Designing a minibinder against SsrA-binding protein

We began with a helical minibinder of 69 residues, which laid its first and third helices across strands and loops of the target, SsrA-binding protein from Pelotomaculum thermopropionicum. None of these binders was made or tested; every structure and binding effect was computed.

The target: MAVKVVTENRRARHEYHILETFEAGLALRGTEVKSLRAGKASLQDSFARVENGELLLYNMHISPYEQGNQFNHEPKRTRRLLMHKYEILRLMGKTREKGLALIPLKVYFKNGLAKIELALAKGKKIYDRREDIASRDARREIDRAIKERMRLH

The starting design: DDEDIMTKFEDLEDLLQALQDGDGDREELIEQFFDTATEAFEAMQENGASQDFYDFLENAMEAFEEIVQ

Computed backbone of the complex, before any changes:
């Protein structure tokens, strides 16, 4: 059966080292399902946490359904991810380590059911991101400009 | 309790996969889906399940209808 990906969290792979991935169920309201099938969702800035034995997904945006009047959903409501209890407890233990987070990578339909690929991830250091190729090239250009100016005097 | 519900959800997902793939006896799979969905609903009632479990069961029922139609 083909998996139909709705959207991906591209920024997550850039900002985190992905250590493990998991599949979780995503229980949705009828209007949310319709918007998700239309691709009107975003995982930007979303994250999950284990709280009181539950796996909760924060900040996932699912746009209101155009034909859903006053019975529409809240776009960024906190949603429960469905996973076996032993897996939730395992994730709780792993996220006690400093610098580890649960980050959704993609949302997709599998046999008509919404699923989340969730990552146990470690944030990349801010300094490492600032030393990308562009930053190094800018520093070299400044150094060249300074040396050139010194040479003229 | 919640684990019983999750096990029934897993069974429903397996049945959806089998129906989608055309694997096995279609009429038997349909009957098993309804039986399993009923058992999941009963387990949710007995355990005072949160709305998220009822929403997921409804999602599964809608997926079932799409697949068998």
């Amino acid at each position: 059966m083909a998996v139909k990906v709705v959207t991906e969290n591209r920024r997550a792979r850039h900002e985190y080292h992905i250590l493990e991935t998991f599949e979780a169920g995503l229980a949705l309201r009828g209007t949310e399902v319709k918007s998700l099938r239309a691709g009107k969702a975003s995982l930007q800035d979303s994250f999950a946490r284990v709280e009181n034995g539950e796996l909760l997904l924060y900040n996932m945006h699912i746009s209101p359904y155009e034909q859903g009047n006053q019975f529409n959903h809240e776009p960024k409501r906190t949603r429960r991810l469905l996973m076996h209890k032993y897996e939730i407890l395992r994730l709780m233990g792993k996220t006690r380590e400093k610098g580890l987070a649960l980050i959704p990578l993609k949302v997709y339909f599998k046999n008509g059911l919404a699923k989340i690929e969730l990552a146990l991830a470690k944030g990349k250091k801010i300094y490492d991101r600032r030393e990308d190729i562009a930053s190094r090239d800018a520093r070299r250009e400044i150094d060249r400009a300074i040396k050139e100016r010194m040479r003229l005097h | 309790d919640d684990e019983d519900i999750m096990t029934k959800f897993e069974d429903l997902e397996d049945l959806l996969q089998a129906l989608q793939d055309g694997d096995g006896d279609r009429e038997e799979l349909i009957e098993q889906f309804f039986d399993t969905a009923t058992e999941a609903f009963e387990a949710m009632q007995e355990n005072g399940a949160s709305q998220d479990f009822y929403d997921f069961l409804e999602n599964a029922m809608e997926a079932f209808e799409e697949i068998v139609q």

At the center, binder Met6, Phe9, Phe53 and Phe56 gathered around target Leu82, while binder Leu16 and Phe56 touched target Leu113. Polar contacts surrounded this patch. Binder Glu3 and Glu10 hydrogen-bonded to target His84, and binder Asp2 and Glu13 formed salt bridges with target Arg80 and Lys115, respectively. Each round modified the best design so far, which we will call the baseline.

Round 1. Following M6N, in the first helix, the binder was predicted to bind far more weakly. Methionine had rested against target Leu82 and Met83, whereas asparagine offered only a hydrogen bond to the backbone of Met83. That bond was apparently poor compensation for the lost hydrophobic contact, and Met6 stayed.

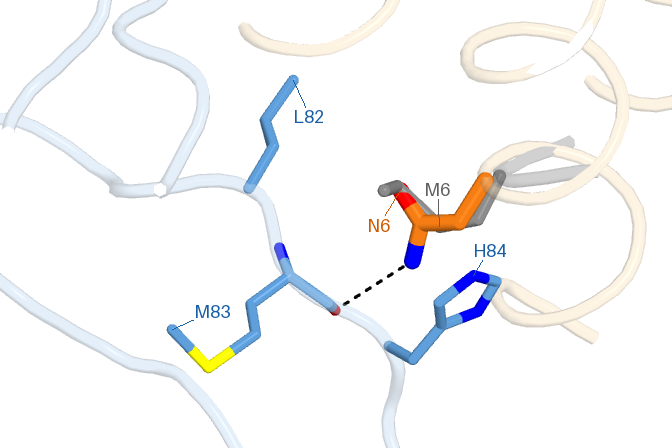
M6N is shown with the old side chain in gray, the new one in orange, and target Leu82, Met83 and His84 in blue. Each close-up shows one of several predicted models, with close polar atoms joined by dashes; the text follows the consensus of the predictions, so the two can differ.

Round 2. Benchmarked against the baseline, the Q20V variant ranked far lower for predicted binding. Gln20, in the first helix, had only grazed target Asn111, yet with valine the binder could not be placed reliably. So light a contact hardly explained the loss, though valine's poor fit in helices may have contributed. Gln20 was retained.

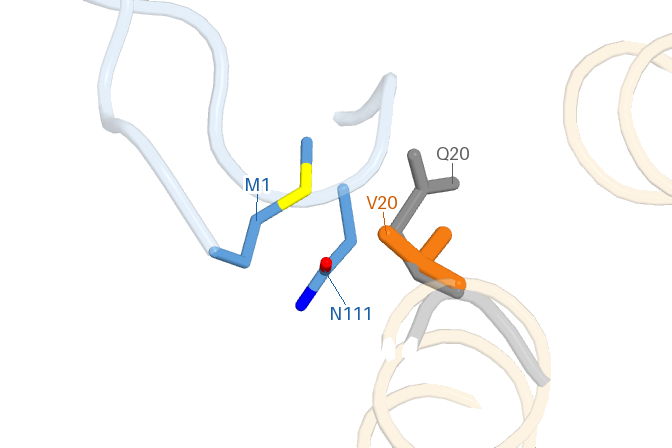
Q20V is shown near target Met1 and Asn111, with the variant laid onto the earlier pose.

Round 3. With E10M in the first helix, modelled binding was about the same as for the baseline. Methionine gave up the hydrogen bond to target His84 and merely brushed that residue, while binder Phe56 lost contact with target Ala27. The glutamate's bond therefore seemed dispensable, but the baseline stood.

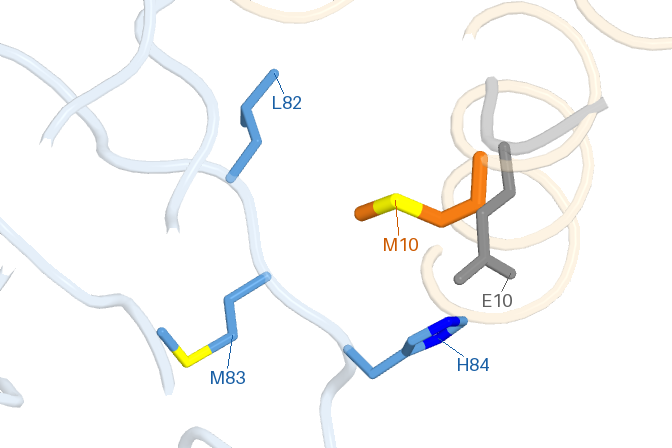
E10M is shown beside target Leu82, Met83 and His84.

Round 4. Where M6Y and L16P were made together in the first helix, predicted affinity fell sharply. Tyr6 still met target Leu82 and Met83 and added His84, but Pro16 lost the leucine's contact with target Leu113. The salt bridge from binder Asp2 also went, and target Ala27 touched binder Asp52 in place of Phe56. Proline disrupts helices, making it the likelier culprit, although neither replacement was tried alone. Both were discarded.

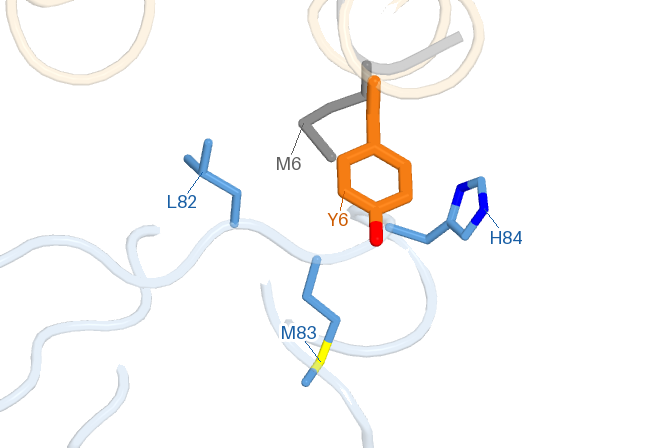
M6Y is shown with target Leu82, Met83 and His84.

Round 5. Following E10R, the binder was expected to bind about as strongly as before. Like methionine, arginine traded the hydrogen bond and close contact with target His84 for a glancing touch. Since even a reversal was tolerated, charge at this position appeared to matter little. The baseline was unchanged.

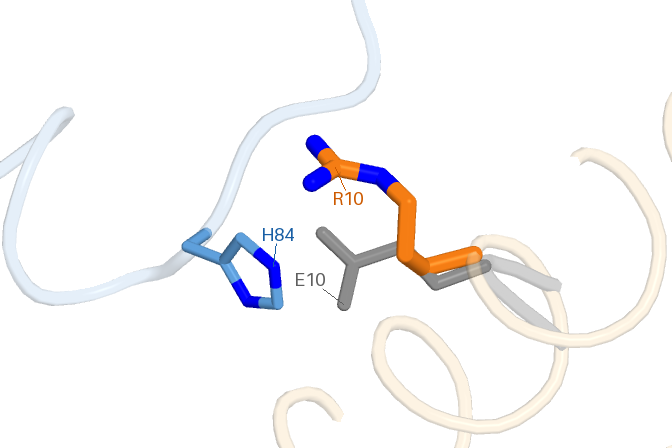
E10R is shown next to target His84.

Round 6. Set against the baseline, the variant with E10L and A63K ranked far lower for computed binding and was dropped. Binder Glu10 had contacted target His84, and Ala63, in the third helix, had sat against target Gly112; the variant had no dependable placement. A long lysine may not have fitted where alanine approached that loop, but the pairing left the blame uncertain.

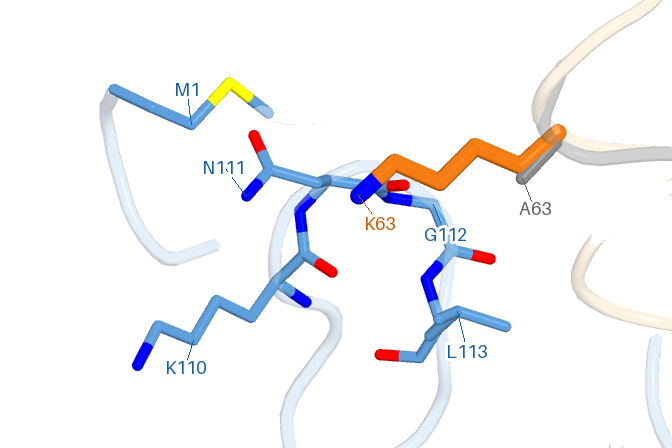
A63K is shown near target Asn111, Gly112 and Leu113, with the variant laid onto the earlier pose.

Round 7. With M6I and F9W in place, predicted binding was far weaker than for the baseline. Both original first-helix residues had leaned on target Leu82, and the variant yielded no trustworthy arrangement of the complex. Isoleucine and tryptophan are hydrophobic too, so branching or bulk may have spoiled the fit. Their effects could not be separated, and neither was kept.

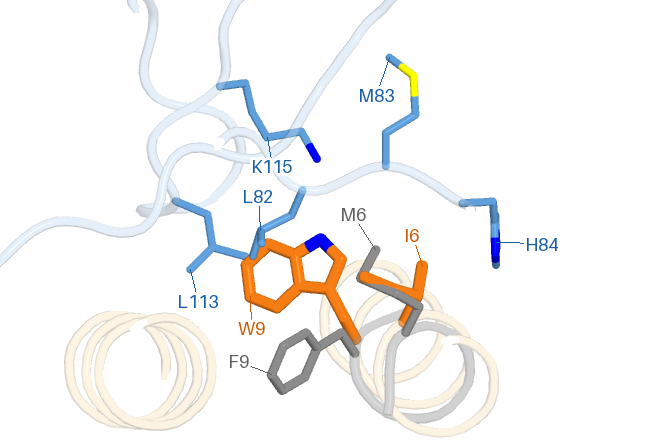
M6I and F9W are shown with target Leu82, Met83, His84, Leu113 and Lys115.

Round 8. Where E10Y and F53Y were made, modelled affinity climbed. Tyr10 lay against target His84 without the glutamate's hydrogen bond. In the third helix, Tyr53 preserved the phenylalanine's contacts with target Arg80 and Leu82 and added a hydrogen bond to Arg80, which lost its salt bridge to binder Asp2. Either the ring against histidine or the new bond could have helped. Both replacements entered the baseline.

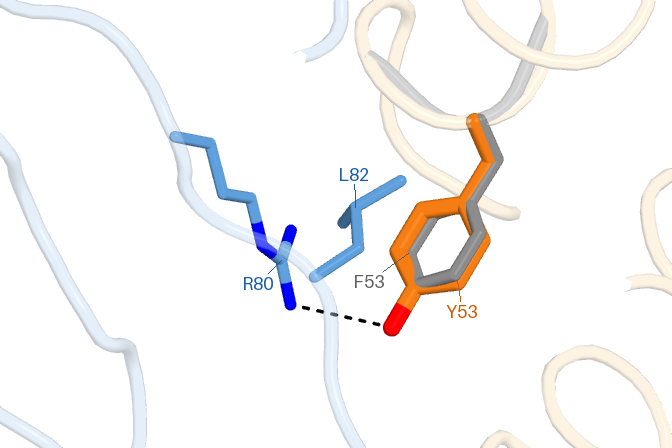
F53Y is shown beside target Arg80 and Leu82.

Round 9. Following the reversal Y53F, the binder was predicted to hold the target about as strongly as before. The ring still met target Arg80 and Leu82, and only the hydrogen bond disappeared. This suggested that the hydroxyl added little and that the previous gain owed more to Tyr10. The baseline kept Tyr53.

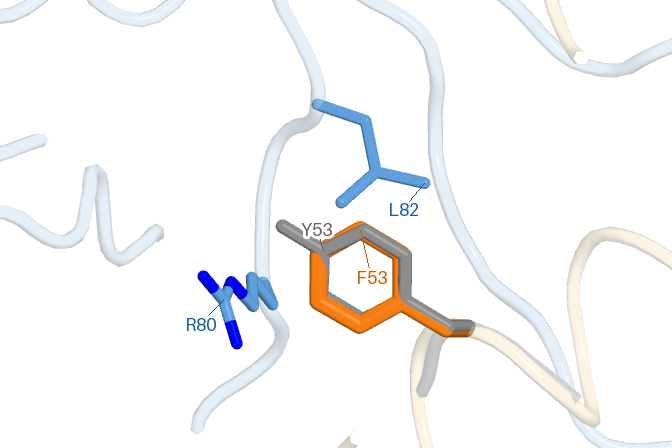
Y53F is shown with target Arg80 and Leu82.

Round 10. Compared with the baseline, the Y53W variant ranked far lower for predicted binding. Tryptophan touched target Arg80 and Leu82 without the hydrogen bond, but so had phenylalanine, harmlessly. More telling, binder Phe9 came away from target Leu82, and binder Phe56 from target Leu113. The larger ring probably disturbed its neighbors' packing, and Tyr53 remained.

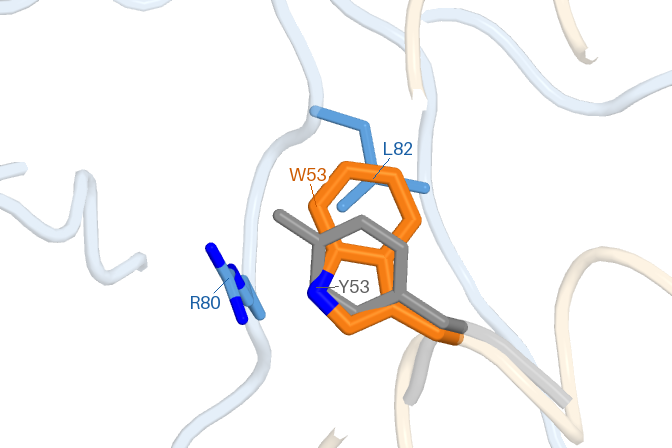
Y53W is shown against target Arg80 and Leu82.

Round 11. With F56Y in the third helix, computed binding was stronger than for the baseline. Phenylalanine had covered target Gly25, Ala27, Leu82 and Leu113. Tyrosine retained all of these, reached Leu26 and hydrogen-bonded to Lys115, while binder Glu3 settled against target Lys85. The hydroxyl seemed to add a polar anchor at no cost to the ring's fit. Tyr56 was carried forward.

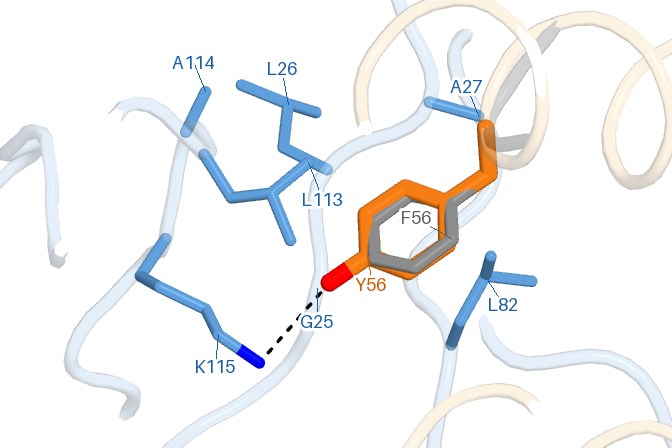
F56Y is shown among target Gly25, Leu26, Ala27, Leu82, Leu113 and Lys115.

Round 12. When Q17E was made in the first helix, predicted affinity rose. Glutamate stayed against target Met1 and Asn111 but lost the glutamine's hydrogen bond to Asn111, so the contacts did not explain the gain. Broader attraction to a target rich in lysine and arginine was one possibility. Glu17 joined the baseline.

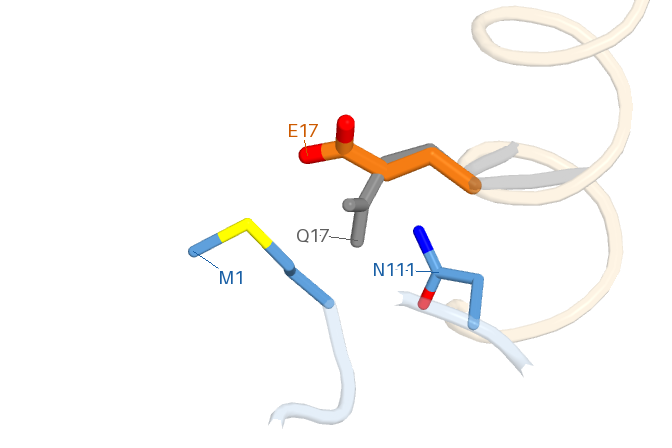
Q17E is shown near target Met1 and Asn111, with the old binder laid onto the new pose.

Round 13. Following F34L, in the second helix, the binder was expected to bind much as before. Neither side chain made lasting contact with the target, which probably accounted for the indifference. Binder Leu16 picked up a contact with target Leu113 to no evident benefit, and Phe34 stayed.

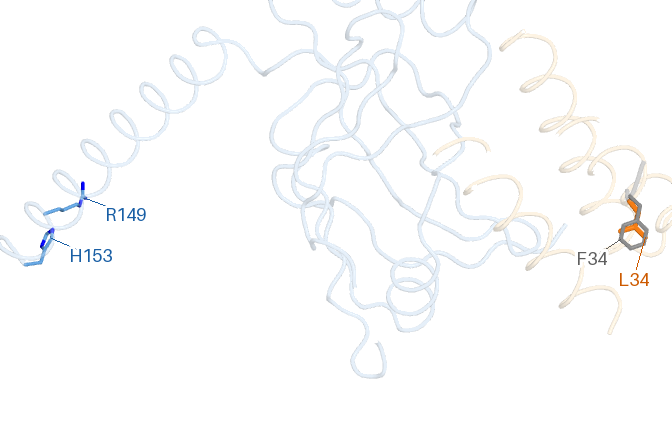
F34L is shown with target Arg149 and His153.

Round 14. Benchmarked against the baseline, the variant combining E3D and F34L ranked about equally for modelled binding. In the first helix, Asp3 preserved the hydrogen bonds to target His84 and the Lys85 backbone and nestled against both residues, while Leu34 again had no stable partner. The shorter acid apparently did the same job, and neither replacement was adopted.

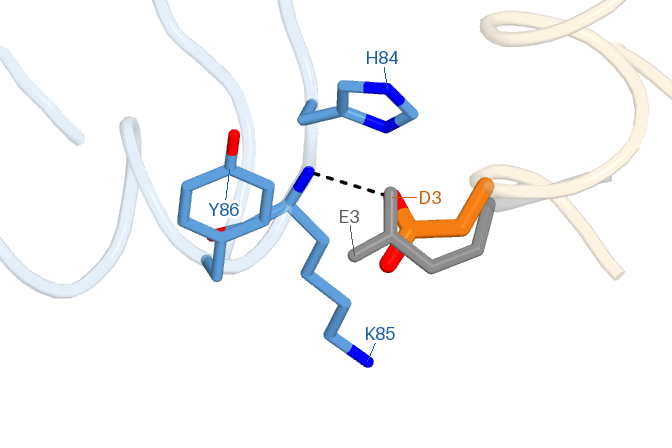
E3D is shown beside target His84, Lys85 and Tyr86.

Round 15. With E13D in the first helix, predicted binding roughly matched the baseline. Aspartate kept the salt bridge to target Lys115 and avoided the like charge of target Glu23. However, it lost contact with target Leu113, and binder Glu17 drew away from target Asn111. These effects may have cancelled, and Glu13 remained.

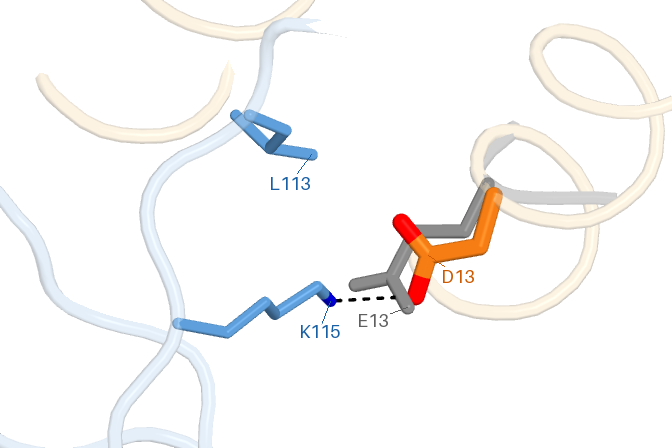
E13D is shown with target Leu113 and Lys115.

Round 16. Where Y54F was made, computed affinity was essentially preserved. Although this position belonged to the third helix, neither ring engaged the target consistently, so the hydroxyl presumably had little to offer the interface. The baseline kept Tyr54.

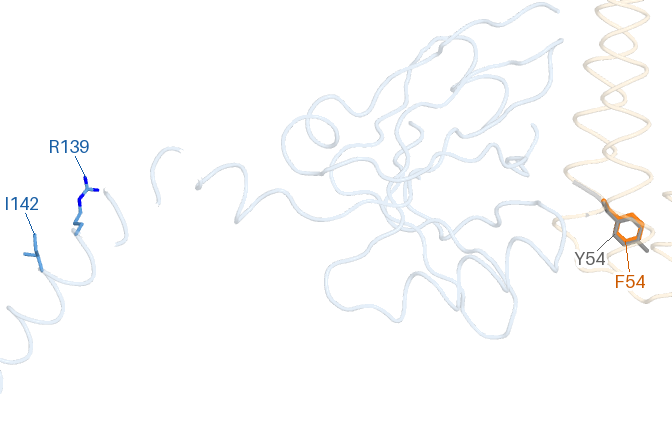
Y54F is shown with target Arg139 and Ile142.

Round 17. Following E58Q, also in the third helix, the binder was predicted to bind about as strongly as before. Neither glutamate nor glutamine had a persistent target partner, suggesting that this particular charge contributed little. The replacement was not carried forward.

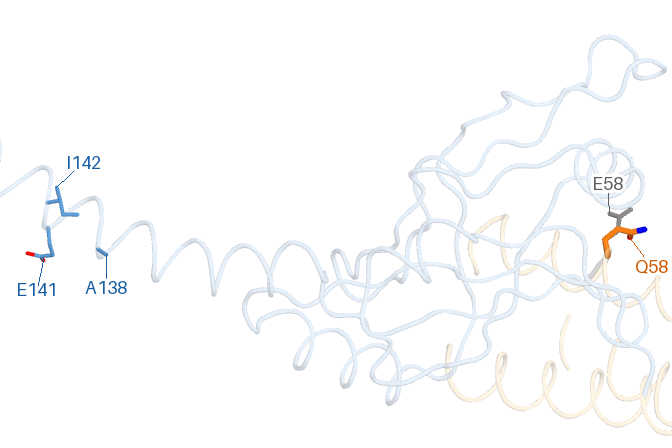
E58Q is shown with target Ala138, Glu141 and Ile142.

The best design overall was thus the one from round 12. It carried E10Y, Q17E, F53Y and F56Y, ranked far above the start for predicted binding, and had a confidently modelled interface.

The final design: DDEDIMTKFYDLEDLLEALQDGDGDREELIEQFFDTATEAFEAMQENGASQDYYDYLENAMEAFEEIVQ

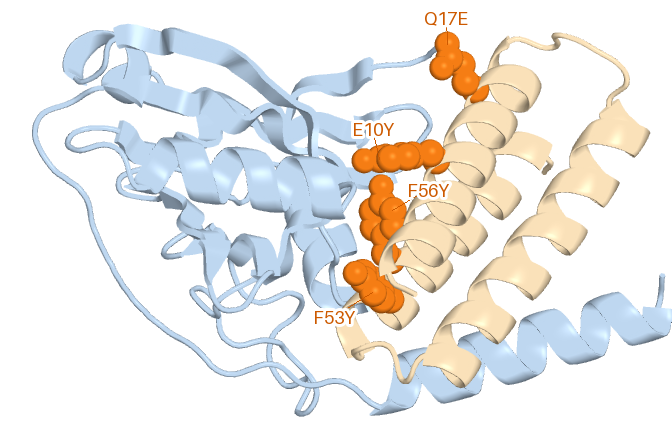
The whole final complex is shown with the target in pale blue, the binder in pale orange, and the side chains that differ from the start as orange spheres.

So what did this target want from a binder? The predictions favored a closely fitted hydrophobic center around target Leu82 and Leu113, supplied by binder Met6, Phe9 and the rings at positions 53 and 56. Phenylalanine or tyrosine served at 53, while 56 did better with tyrosine, which could also reach target Lys115. Around that center, they favored glutamate at binder position 17 and, apparently, tyrosine at 10 against target His84. Either acidic residue served at binder positions 3 and 13, and the conservative replacements at 34, 54 and 58 made little difference.

The predictions argued against short, polar asparagine at binder position 6, valine at 20 and bulky tryptophan at 53. Less certainly, because each came paired with another replacement, they also discouraged proline at 16, lysine at 63, and reshaping the hydrophobic side chains at 6 and 9.